Sequence Variation in a Nanobody Directed at the DUF423-Domain-Containing Protein from Mortierellaceae

The target is the DUF423-domain-containing protein from Mortierellaceae, in the form shown here: MMSSSFFLRAAALVGGMGVMSAAYGAHGLSKRVNGDEGKVKSWNTAANIQMIQAVALLAISQSPALMAKASGRYGASLILLGTTLFSGSIYGLILDQEKTIARALKLGPMTPLGGLTLICGWFALAL

The starting nanobody, numbered like the target sequentially along the chain shown, is: QVQLVESGGGLVQAGGSLRLSCAASGSFSRVITMGWYRQAPGKQREVVATSKSDGTTNYADSVKGRFTISRDNDKNTVDLQMNNLKPEDTADYYCRAFVQLSWPLYSTYWGQGTQVTVSS

Predicted complex (target, then binder):
Amino acid sequence: MMSSSFFLRAAALVGGMGVMSAAYGAHGLSKRVNGDEGKVKSWNTAANIQMIQAVALLAISQSPALMAKASGRYGASLILLGTTLFSGSIYGLILDQEKTIARALKLGPMTPLGGLTLICGWFALAL
Amino acid sequence: QVQLVESGGGLVQAGGSLRLSCAASGSFSRVITMGWYRQAPGKQREVVATSKSDGTTNYADSVKGRFTISRDNDKNTVDLQMNNLKPEDTADYYCRAFVQLSWPLYSTYWGQGTQVTVSS
Repeated sequence: MMSSSFFLRAAALVGGMGVMSAAYGAHGLSKRVNGDEGKVKSWNTAANIQMIQAVALLAISQSPALMAKASGRYGASLILLGTTLFSGSIYGLILDQEKTIARALKLGPMTPLGGLTLICGWFALAL
Repeated sequence: QVQLVESGGGLVQAGGSLRLSCAASGSFSRVITMGWYRQAPGKQREVVATSKSDGTTNYADSVKGRFTISRDNDKNTVDLQMNNLKPEDTADYYCRAFVQLSWPLYSTYWGQGTQVTVSS
């Protein structure tokens, strides 16, 4: 199910969306967050982490050794999921201008969970 | 969340001194930058002085030599000692903090302001 072709396409999407997010952080986000430079910094960190993981996924997709091992495939899957949770939750938290308790709780725990998932994915590559 | 509480404003005669204080409290990992801004009636808000956690300070040209910013990293407070005050220093003074909530989440906070009036 999770093939080299799947991870290659996922890497392309995640990387492309990461560059788009970085462009928005540089050109449009400041108006949306009323000049809150802290939120702009948070957004740009999320985009940069996302682009790093896209490069990792691309490299993993083109490694016969990693794709042959269950730990390589599970590692790539965890990196993809972790990126989505980590960067996605940060984007969502910043775009949530209303700062509702229910929305914050829904997205807030996803950031550290995504980070842990990324860590586990990276270490799985070494097994 | 984070709250900034200012104190120390008031009415003073020209040539006098005032000390403003601001304390940051709430849920955060650390305060990166704290500073003072001011806004006179009919004018845009301008930076007065800033202090980074590493001790780096910056001052507006109009207040250099008269104002001194100091910071207590342990208490998350910033003070502004204002000496040789002039009527043109009359403004609302605002505390601002650039805060790390939890990496990689950052945000900027403002106090409610304290009025400084310098009479001739």

All structures and outcomes described below are computed by models, and no effect has been checked by experiment.

1. The first mutant carries Ser107Thr and Thr108Val, two neighbouring substitutions in CDR3. Their status is a predicted large improvement in affinity over the parent sequence, here the starting nanobody. Ser107 hydrogen-bonds to target Asp36; Thr107 keeps that bond and also packs against target Lys39. Thr108 bonds to Asp36 through both backbone and side chain, whereas Val108 keeps only the backbone bond but packs against target Asp36 and Glu37. Phe98 of the binder loses its contact with target Lys41. The added nonpolar surface probably outweighs the lost side-chain bond, although the two effects are not separated. Both substitutions enter the parent sequence.

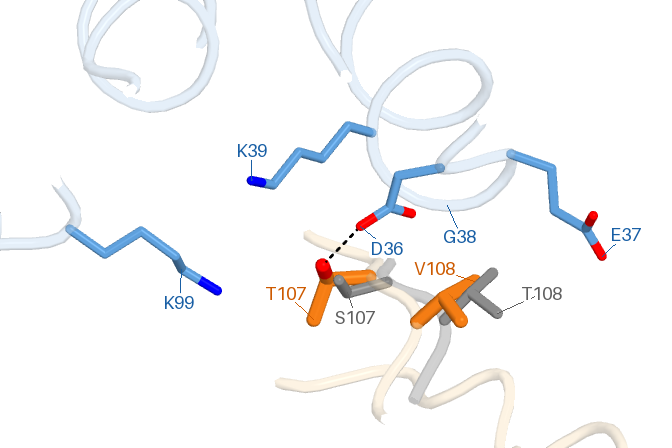
Close-up of Ser107Thr and Thr108Val with target residues Asp36, Glu37, Gly38, Lys39 and Lys99; the old side chains are gray, the new ones orange and the target blue. Each close-up shows one of several predicted models, with close polar atoms joined by dashes; the text goes by what most predictions agree on, which may be fewer bonds.

2. The second mutant combines Arg30Ser in CDR1 with Tyr106Lys in CDR3. Looking at the pair, the computed binding verdict is strongly unfavorable, and the parent sequence stands. Residue 30 has no steady contact with the target before or after. Tyr106 packs on target Gly38 and Lys41, and its backbone bonds to target Lys39 and Ser42. Lys106 keeps the backbone bonds and the Gly38 contact but loses Lys41. Elsewhere, binder Trp103 loses target Thr45 and Val108 loses Glu37. The loss of the aromatic ring may explain part of the decline; the share due to Arg30Ser is unknown.

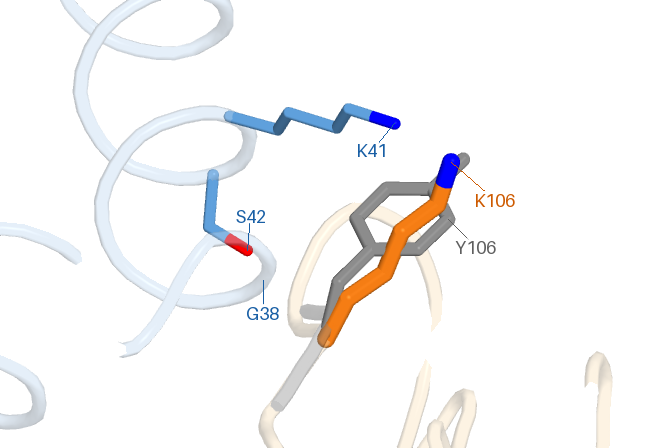
Close-up of Tyr106Lys with target residues Gly38, Lys41 and Ser42.

3. The third mutant has Val31Ile and Ile32Glu in CDR1, together with Tyr106Lys in CDR3. With these three substitutions in the binder, it is predicted to be a plainly poorer binder than the parent sequence, which is retained. Neither CDR1 position touches the target steadily in either form. Lys106 again preserves its backbone bonds to target Lys39 and Ser42 while giving up the packing on Lys41, and the contacts of Trp103 with Thr45 and of Val108 with Glu37 disappear as well. The visible losses therefore all lie in CDR3, and the contacts do not show what the CDR1 changes contribute.

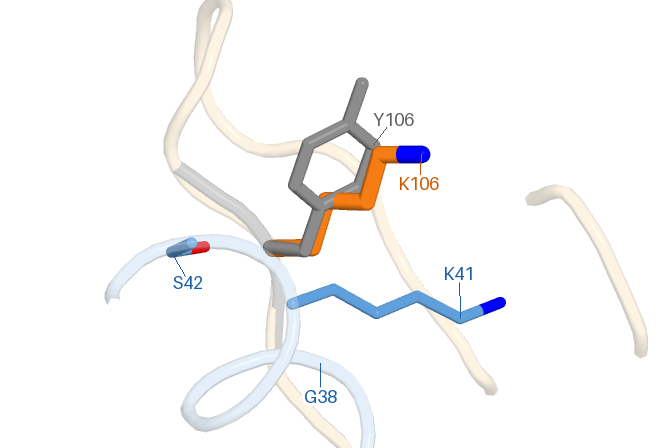
Close-up of Tyr106Lys, from the mutant that also carries Val31Ile and Ile32Glu, with target residues Gly38, Lys41 and Ser42.

4. The fourth mutant bears Pro104Ser, Val108Leu and Tyr109Phe, all in CDR3. After these substitutions, the binder is expected to show a large loss in affinity relative to the parent sequence, which remains in place. Pro104 packs on target Thr45, Phe86 and Ile90 and bonds to Ser42 through its backbone; Ser104 keeps only the bond. Leu108 retains the backbone bond and packing at Asp36 but loses Glu37. Residue 109 has no steady target contact in either form. Binder Trp103 exchanges Thr45 for target Gly115, and Leu105 leaves Ile90. Serine is small and polar, which probably suits this largely nonpolar patch poorly, though the three changes are not tested apart.

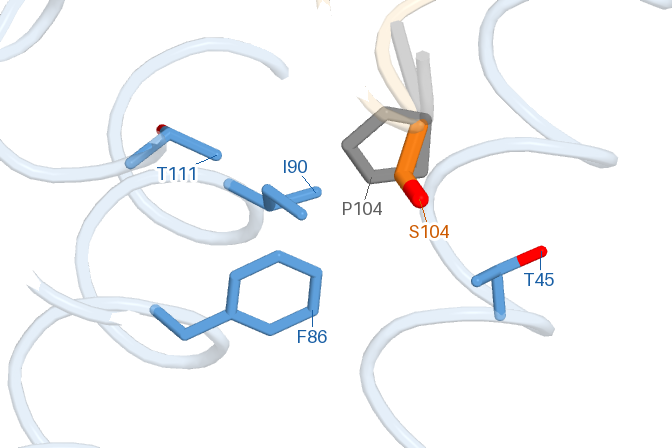
Close-up of Pro104Ser with target residues Thr45, Phe86, Ile90 and Thr111.

5. The fifth mutant pairs Ser53Ile in CDR2 with Tyr106Lys in CDR3. With both made, binding of this binder to the target would probably be compromised, to a plain degree by the prediction, and the parent sequence is unchanged. Residue 53 makes no steady contact as serine or as isoleucine, so the larger nonpolar side chain finds no visible partner on the target. At 106, the backbone bonds persist and the Lys41 packing is lost, as are the contacts of Trp103 with Thr45 and of Val108 with Glu37.

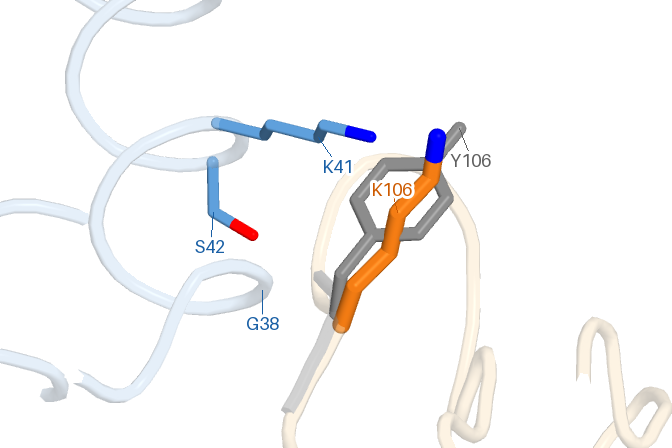
Close-up of Tyr106Lys, from the mutant that also carries Ser53Ile, with target residues Gly38, Lys41 and Ser42.

6. The sixth mutant contains Arg96Asn, Val108Phe and Tyr109Phe in CDR3. Its modelled engagement with the target fades severely, and the parent sequence is kept. In that parent, Arg96 forms a salt bridge with target Glu37, and Val108 packs on Asp36 and Glu37 besides its backbone bond to Asp36. The model does not place the mutant reliably, so its new contacts cannot be read. Asparagine carries no charge and cannot replace the salt bridge, a likely contributor to the decline; the effects of the bulkier Phe108 and of Phe109 remain unresolved.

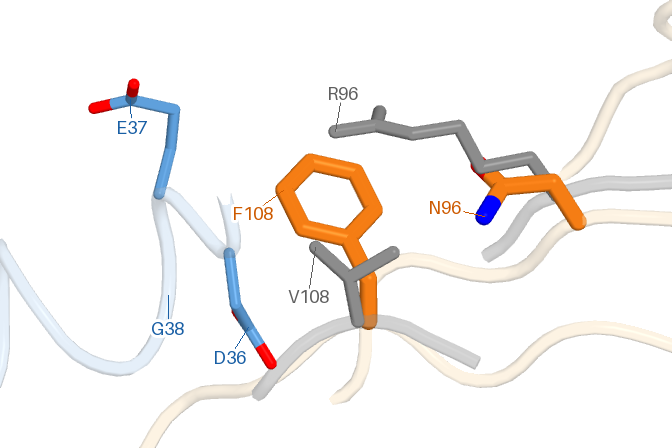
Close-up of Arg96Asn and Val108Phe with target residues Asp36, Glu37 and Gly38.

7. The seventh mutant introduces Phe98Tyr, Thr107Asp and Val108Thr, again in CDR3. The status of this combination is a large predicted drop in affinity versus the parent sequence, which is not replaced. Phe98 packs on target Glu37 and Gly38, Thr107 bonds to Asp36 and packs on Lys39, and Val108 contacts Asp36 and Glu37. The predicted placement of the mutant is too uncertain to show what becomes of these contacts. Asp107 would bring a negative charge towards the negative Asp36, so repulsion is a plausible cause, but no single substitution can be blamed.

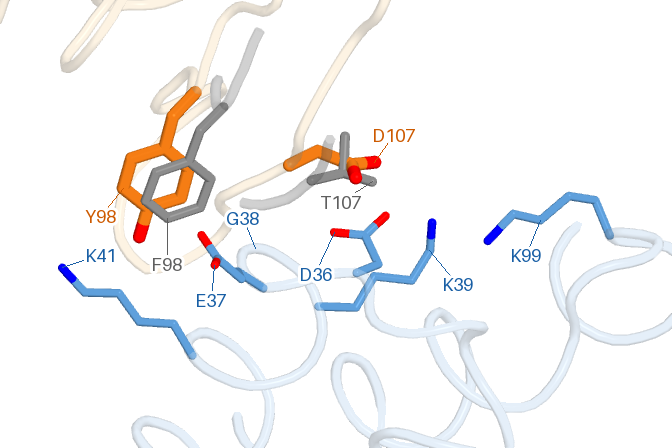
Close-up of Phe98Tyr and Thr107Asp with target residues Asp36, Glu37, Gly38, Lys39, Lys41 and Lys99.

8. The eighth mutant holds Ile32Glu in CDR1 and Tyr106Lys in CDR3. Looking at the two together, the predicted binding verdict is plainly unfavorable, and the parent sequence persists. Glu32, like Ile32, has no steady target contact. Lys106 keeps its packing on target Gly38 and its backbone bonds to Lys39 and Ser42, but the contact with Lys41 goes. This is the only contact change seen, and it may account for some of the loss.

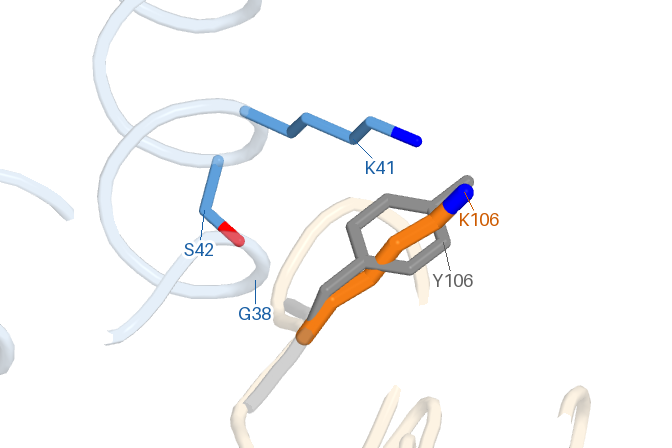
Close-up of Tyr106Lys, from the mutant that also carries Ile32Glu, with target residues Gly38, Lys41 and Ser42.

9. The ninth mutant has Arg96Ala and Trp103Val in CDR3. With both in the binder, it is computed to be a plainly poorer binder than the parent sequence, which is carried on. Ala96 loses the salt bridge with target Glu37 and makes only a marginal contact with Ile101. Trp103 packs on target Thr45 and Phe86; Val103 instead meets Lys41 and Ser42, and the whole binder adopts a different pose. The loss of a charge and of a large aromatic side chain fits the outcome, but their shares cannot be divided.

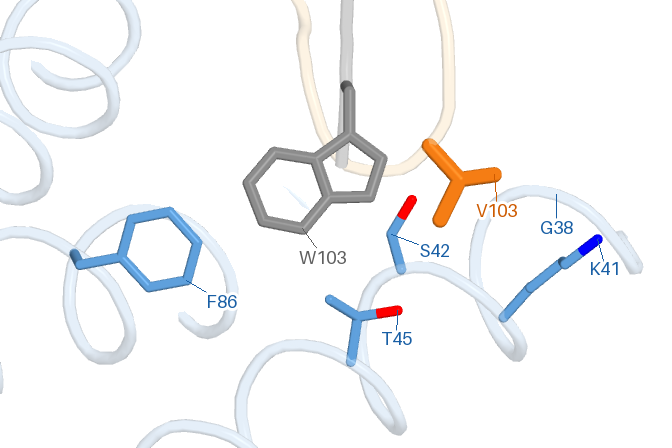
Close-up of Trp103Val with target residues Gly38, Lys41, Ser42, Thr45 and Phe86.

10. The tenth mutant includes Arg96Glu, Phe98Tyr and Tyr109Val in CDR3. After these changes, the binder is predicted to show a large loss in affinity relative to the parent sequence, which stays as it is. Glu96 has no steady contact in place of the salt bridge with target Glu37; two negative charges there would be expected to repel. Tyr98 keeps the packing of Phe98 on Glu37 and Gly38, and residue 109 remains without a steady contact. The pose shifts, and Thr107 no longer packs on Lys39.

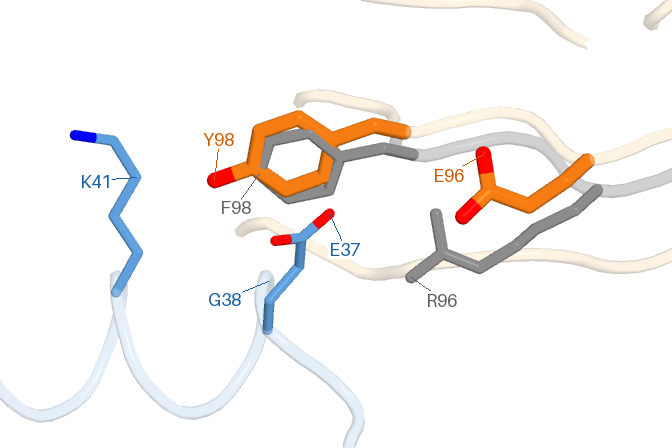
Close-up of Arg96Glu and Phe98Tyr with target residues Glu37, Gly38 and Lys41.

11. The eleventh mutant joins Ile32Glu in CDR1 to Phe98Leu and Tyr106Lys in CDR3. With all three made, binding of this binder to the target would probably be improved, by a plain margin in the prediction. Leu98 packs on target Glu37 but not on Gly38, while Lys106 now retains every listed contact of Tyr106, including Lys41. Glu32 still touches nothing steadily. The eighth mutant differs only in having Phe98, so Phe98Leu makes the difference in this background; the smaller, non-aromatic side chain may leave Lys106 better accommodated. All three substitutions join the parent sequence.

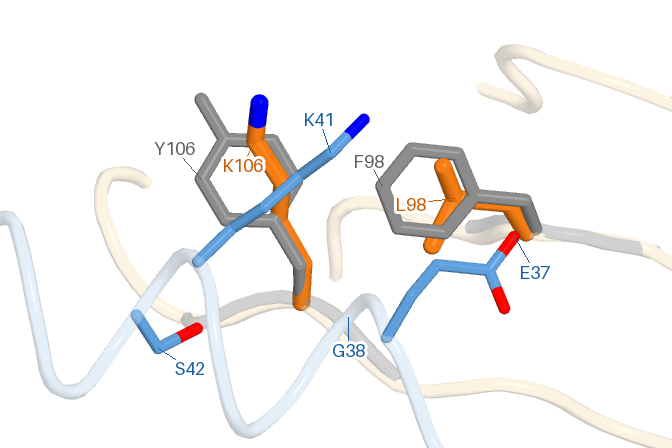
Close-up of Phe98Leu and Tyr106Lys with target residues Glu37, Gly38, Lys41 and Ser42.

12. The twelfth mutant carries Trp103Ser and Thr107Arg in CDR3. Its engagement with the target is predicted to fade severely, and the parent sequence holds. Trp103 packs on target Thr45 and Phe86, and Thr107 bonds to Asp36 and packs on Lys39. No dependable arrangement emerges for the mutant. Serine lacks the broad aromatic surface of tryptophan, which probably matters here; the separate effect of Arg107 is not known.

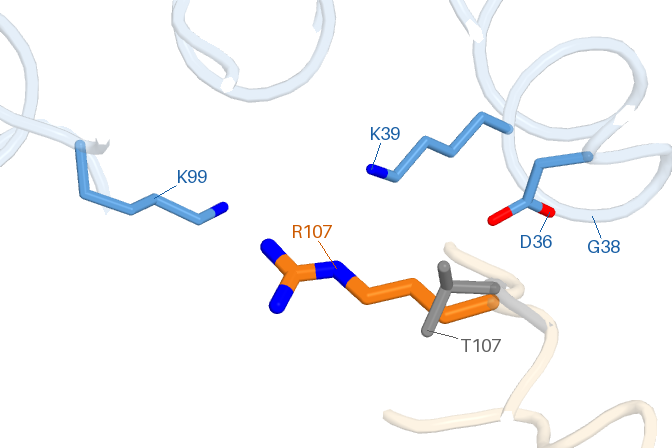
Close-up of Thr107Arg, laid onto the earlier design's pose, with target residues Asp36, Gly38, Lys39 and Lys99.

13. The thirteenth mutant combines Arg96Leu and Leu105Arg in CDR3. The status of the pair is a strongly diminished predicted affinity versus the parent sequence, which is retained. Arg96 holds the salt bridge with target Glu37, and Leu105 packs on Ile90 and Leu93. The mutant's own contacts are left undefined by the model. The substitutions take a positive charge from beside an acid and put one beside two nonpolar residues, a likely mismatch at both places.

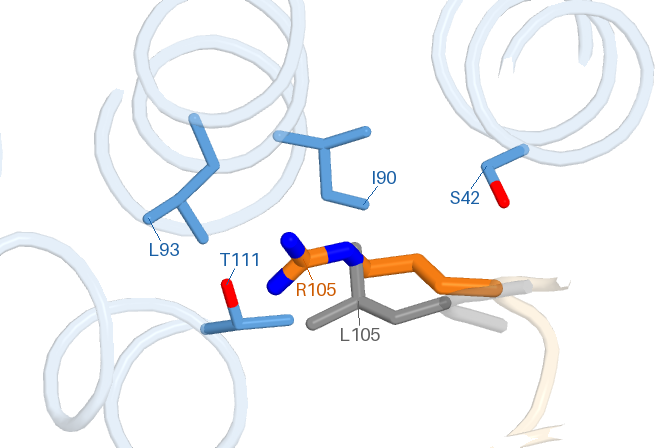
Close-up of Leu105Arg, laid onto the earlier design's pose, with target residues Ser42, Ile90, Leu93 and Thr111.

14. The fourteenth mutant contains Leu98Val, Pro104Leu and Thr107Pro in CDR3. Looking at the three, the computed binding verdict is strongly unfavorable, and the parent sequence does not change. Leu98 packs on target Glu37, Pro104 on Thr45, Phe86 and Ile90, and Thr107 bonds to Asp36. The mutant's pose is not trustworthy enough to compare. The side chain of proline cannot form the hydrogen bond that threonine can, which may contribute; Leu104 is itself nonpolar, so polarity does not explain any effect there.

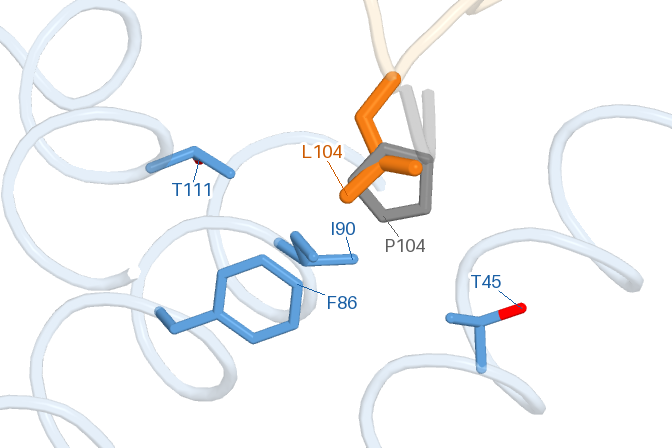
Close-up of Pro104Leu with target residues Thr45, Phe86, Ile90 and Thr111.

15. The fifteenth mutant has Arg96Leu, Pro104Gln and Thr107Arg in CDR3. With these in the binder, it is predicted to be a far poorer binder than the parent sequence, which again stands. The substitutions affect the salt bridge with target Glu37, the packing on Thr45, Phe86 and Ile90, and the contacts with Asp36 and Lys39, but the model gives no clear view of what replaces them. Loss of the charge at 96 is a probable factor, not an isolated one.

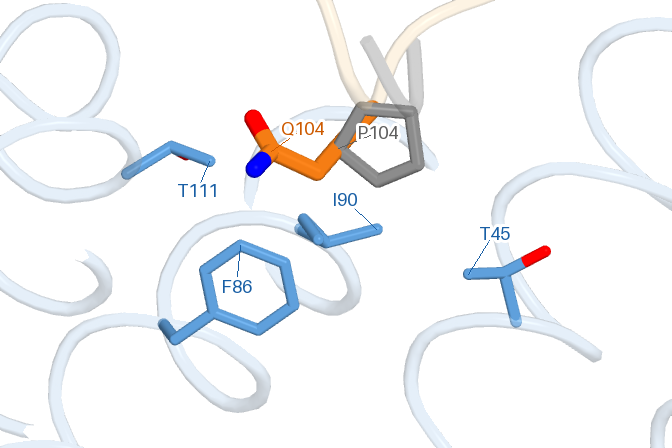
Close-up of Pro104Gln, laid onto the earlier design's pose, with target residues Thr45, Phe86, Ile90 and Thr111.

The best design overall is the eleventh mutant, predicted to bind far better than the starting nanobody, with an interface modelled at moderate confidence: QVQLVESGGGLVQAGGSLRLSCAASGSFSRVETMGWYRQAPGKQREVVATSKSDGTTNYADSVKGRFTISRDNDKNTVDLQMNNLKPEDTADYYCRALVQLSWPLKTVYWGQGTQVTVSS

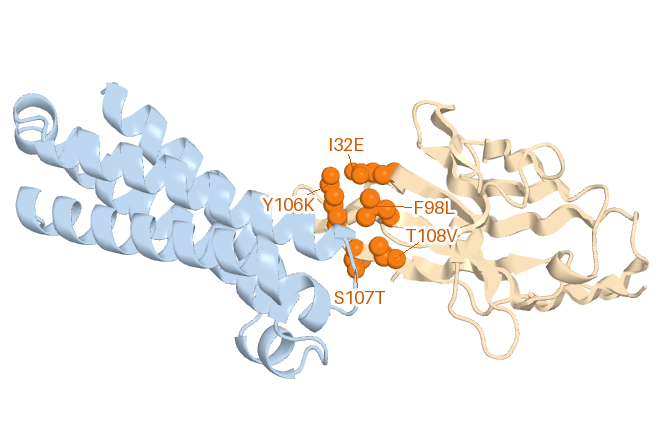
The whole final complex, with the target pale blue, the binder pale orange and the side chains that differ from the start shown as orange spheres.

What the predictions favor for this target is a CDR3 that matches charge at one end and nonpolar surface at the other. Position 96 calls for a positive side chain facing target Glu37: asparagine, alanine, glutamate and leucine all appear in losing mutants, though always with other changes. Position 98 favors leucine over phenylalanine when Glu32 and Lys106 are present, the one comparison that isolates a substitution. Tyrosine and valine there occur only in losing combinations.

Towards target Thr45, Phe86, Ile90 and Leu93, the predictions favor Trp103, Pro104 and Leu105. Small or polar replacements at 103 and 104, and a charge at 105, are best avoided, but Pro104Leu also loses in company, so nonpolar character alone may not suffice at 104. Position 106 depends on its surroundings: lysine accompanies losses beside Phe98 and a gain beside Leu98. Threonine at 107 and valine at 108 improve the prediction together, near Asp36 and Lys39. Aspartate, arginine and proline at 107, and leucine, phenylalanine and threonine at 108, all fall in losing combinations. Positions 30, 31, 32, 53 and 109 show no steady target contact, so the contacts offer little guidance there.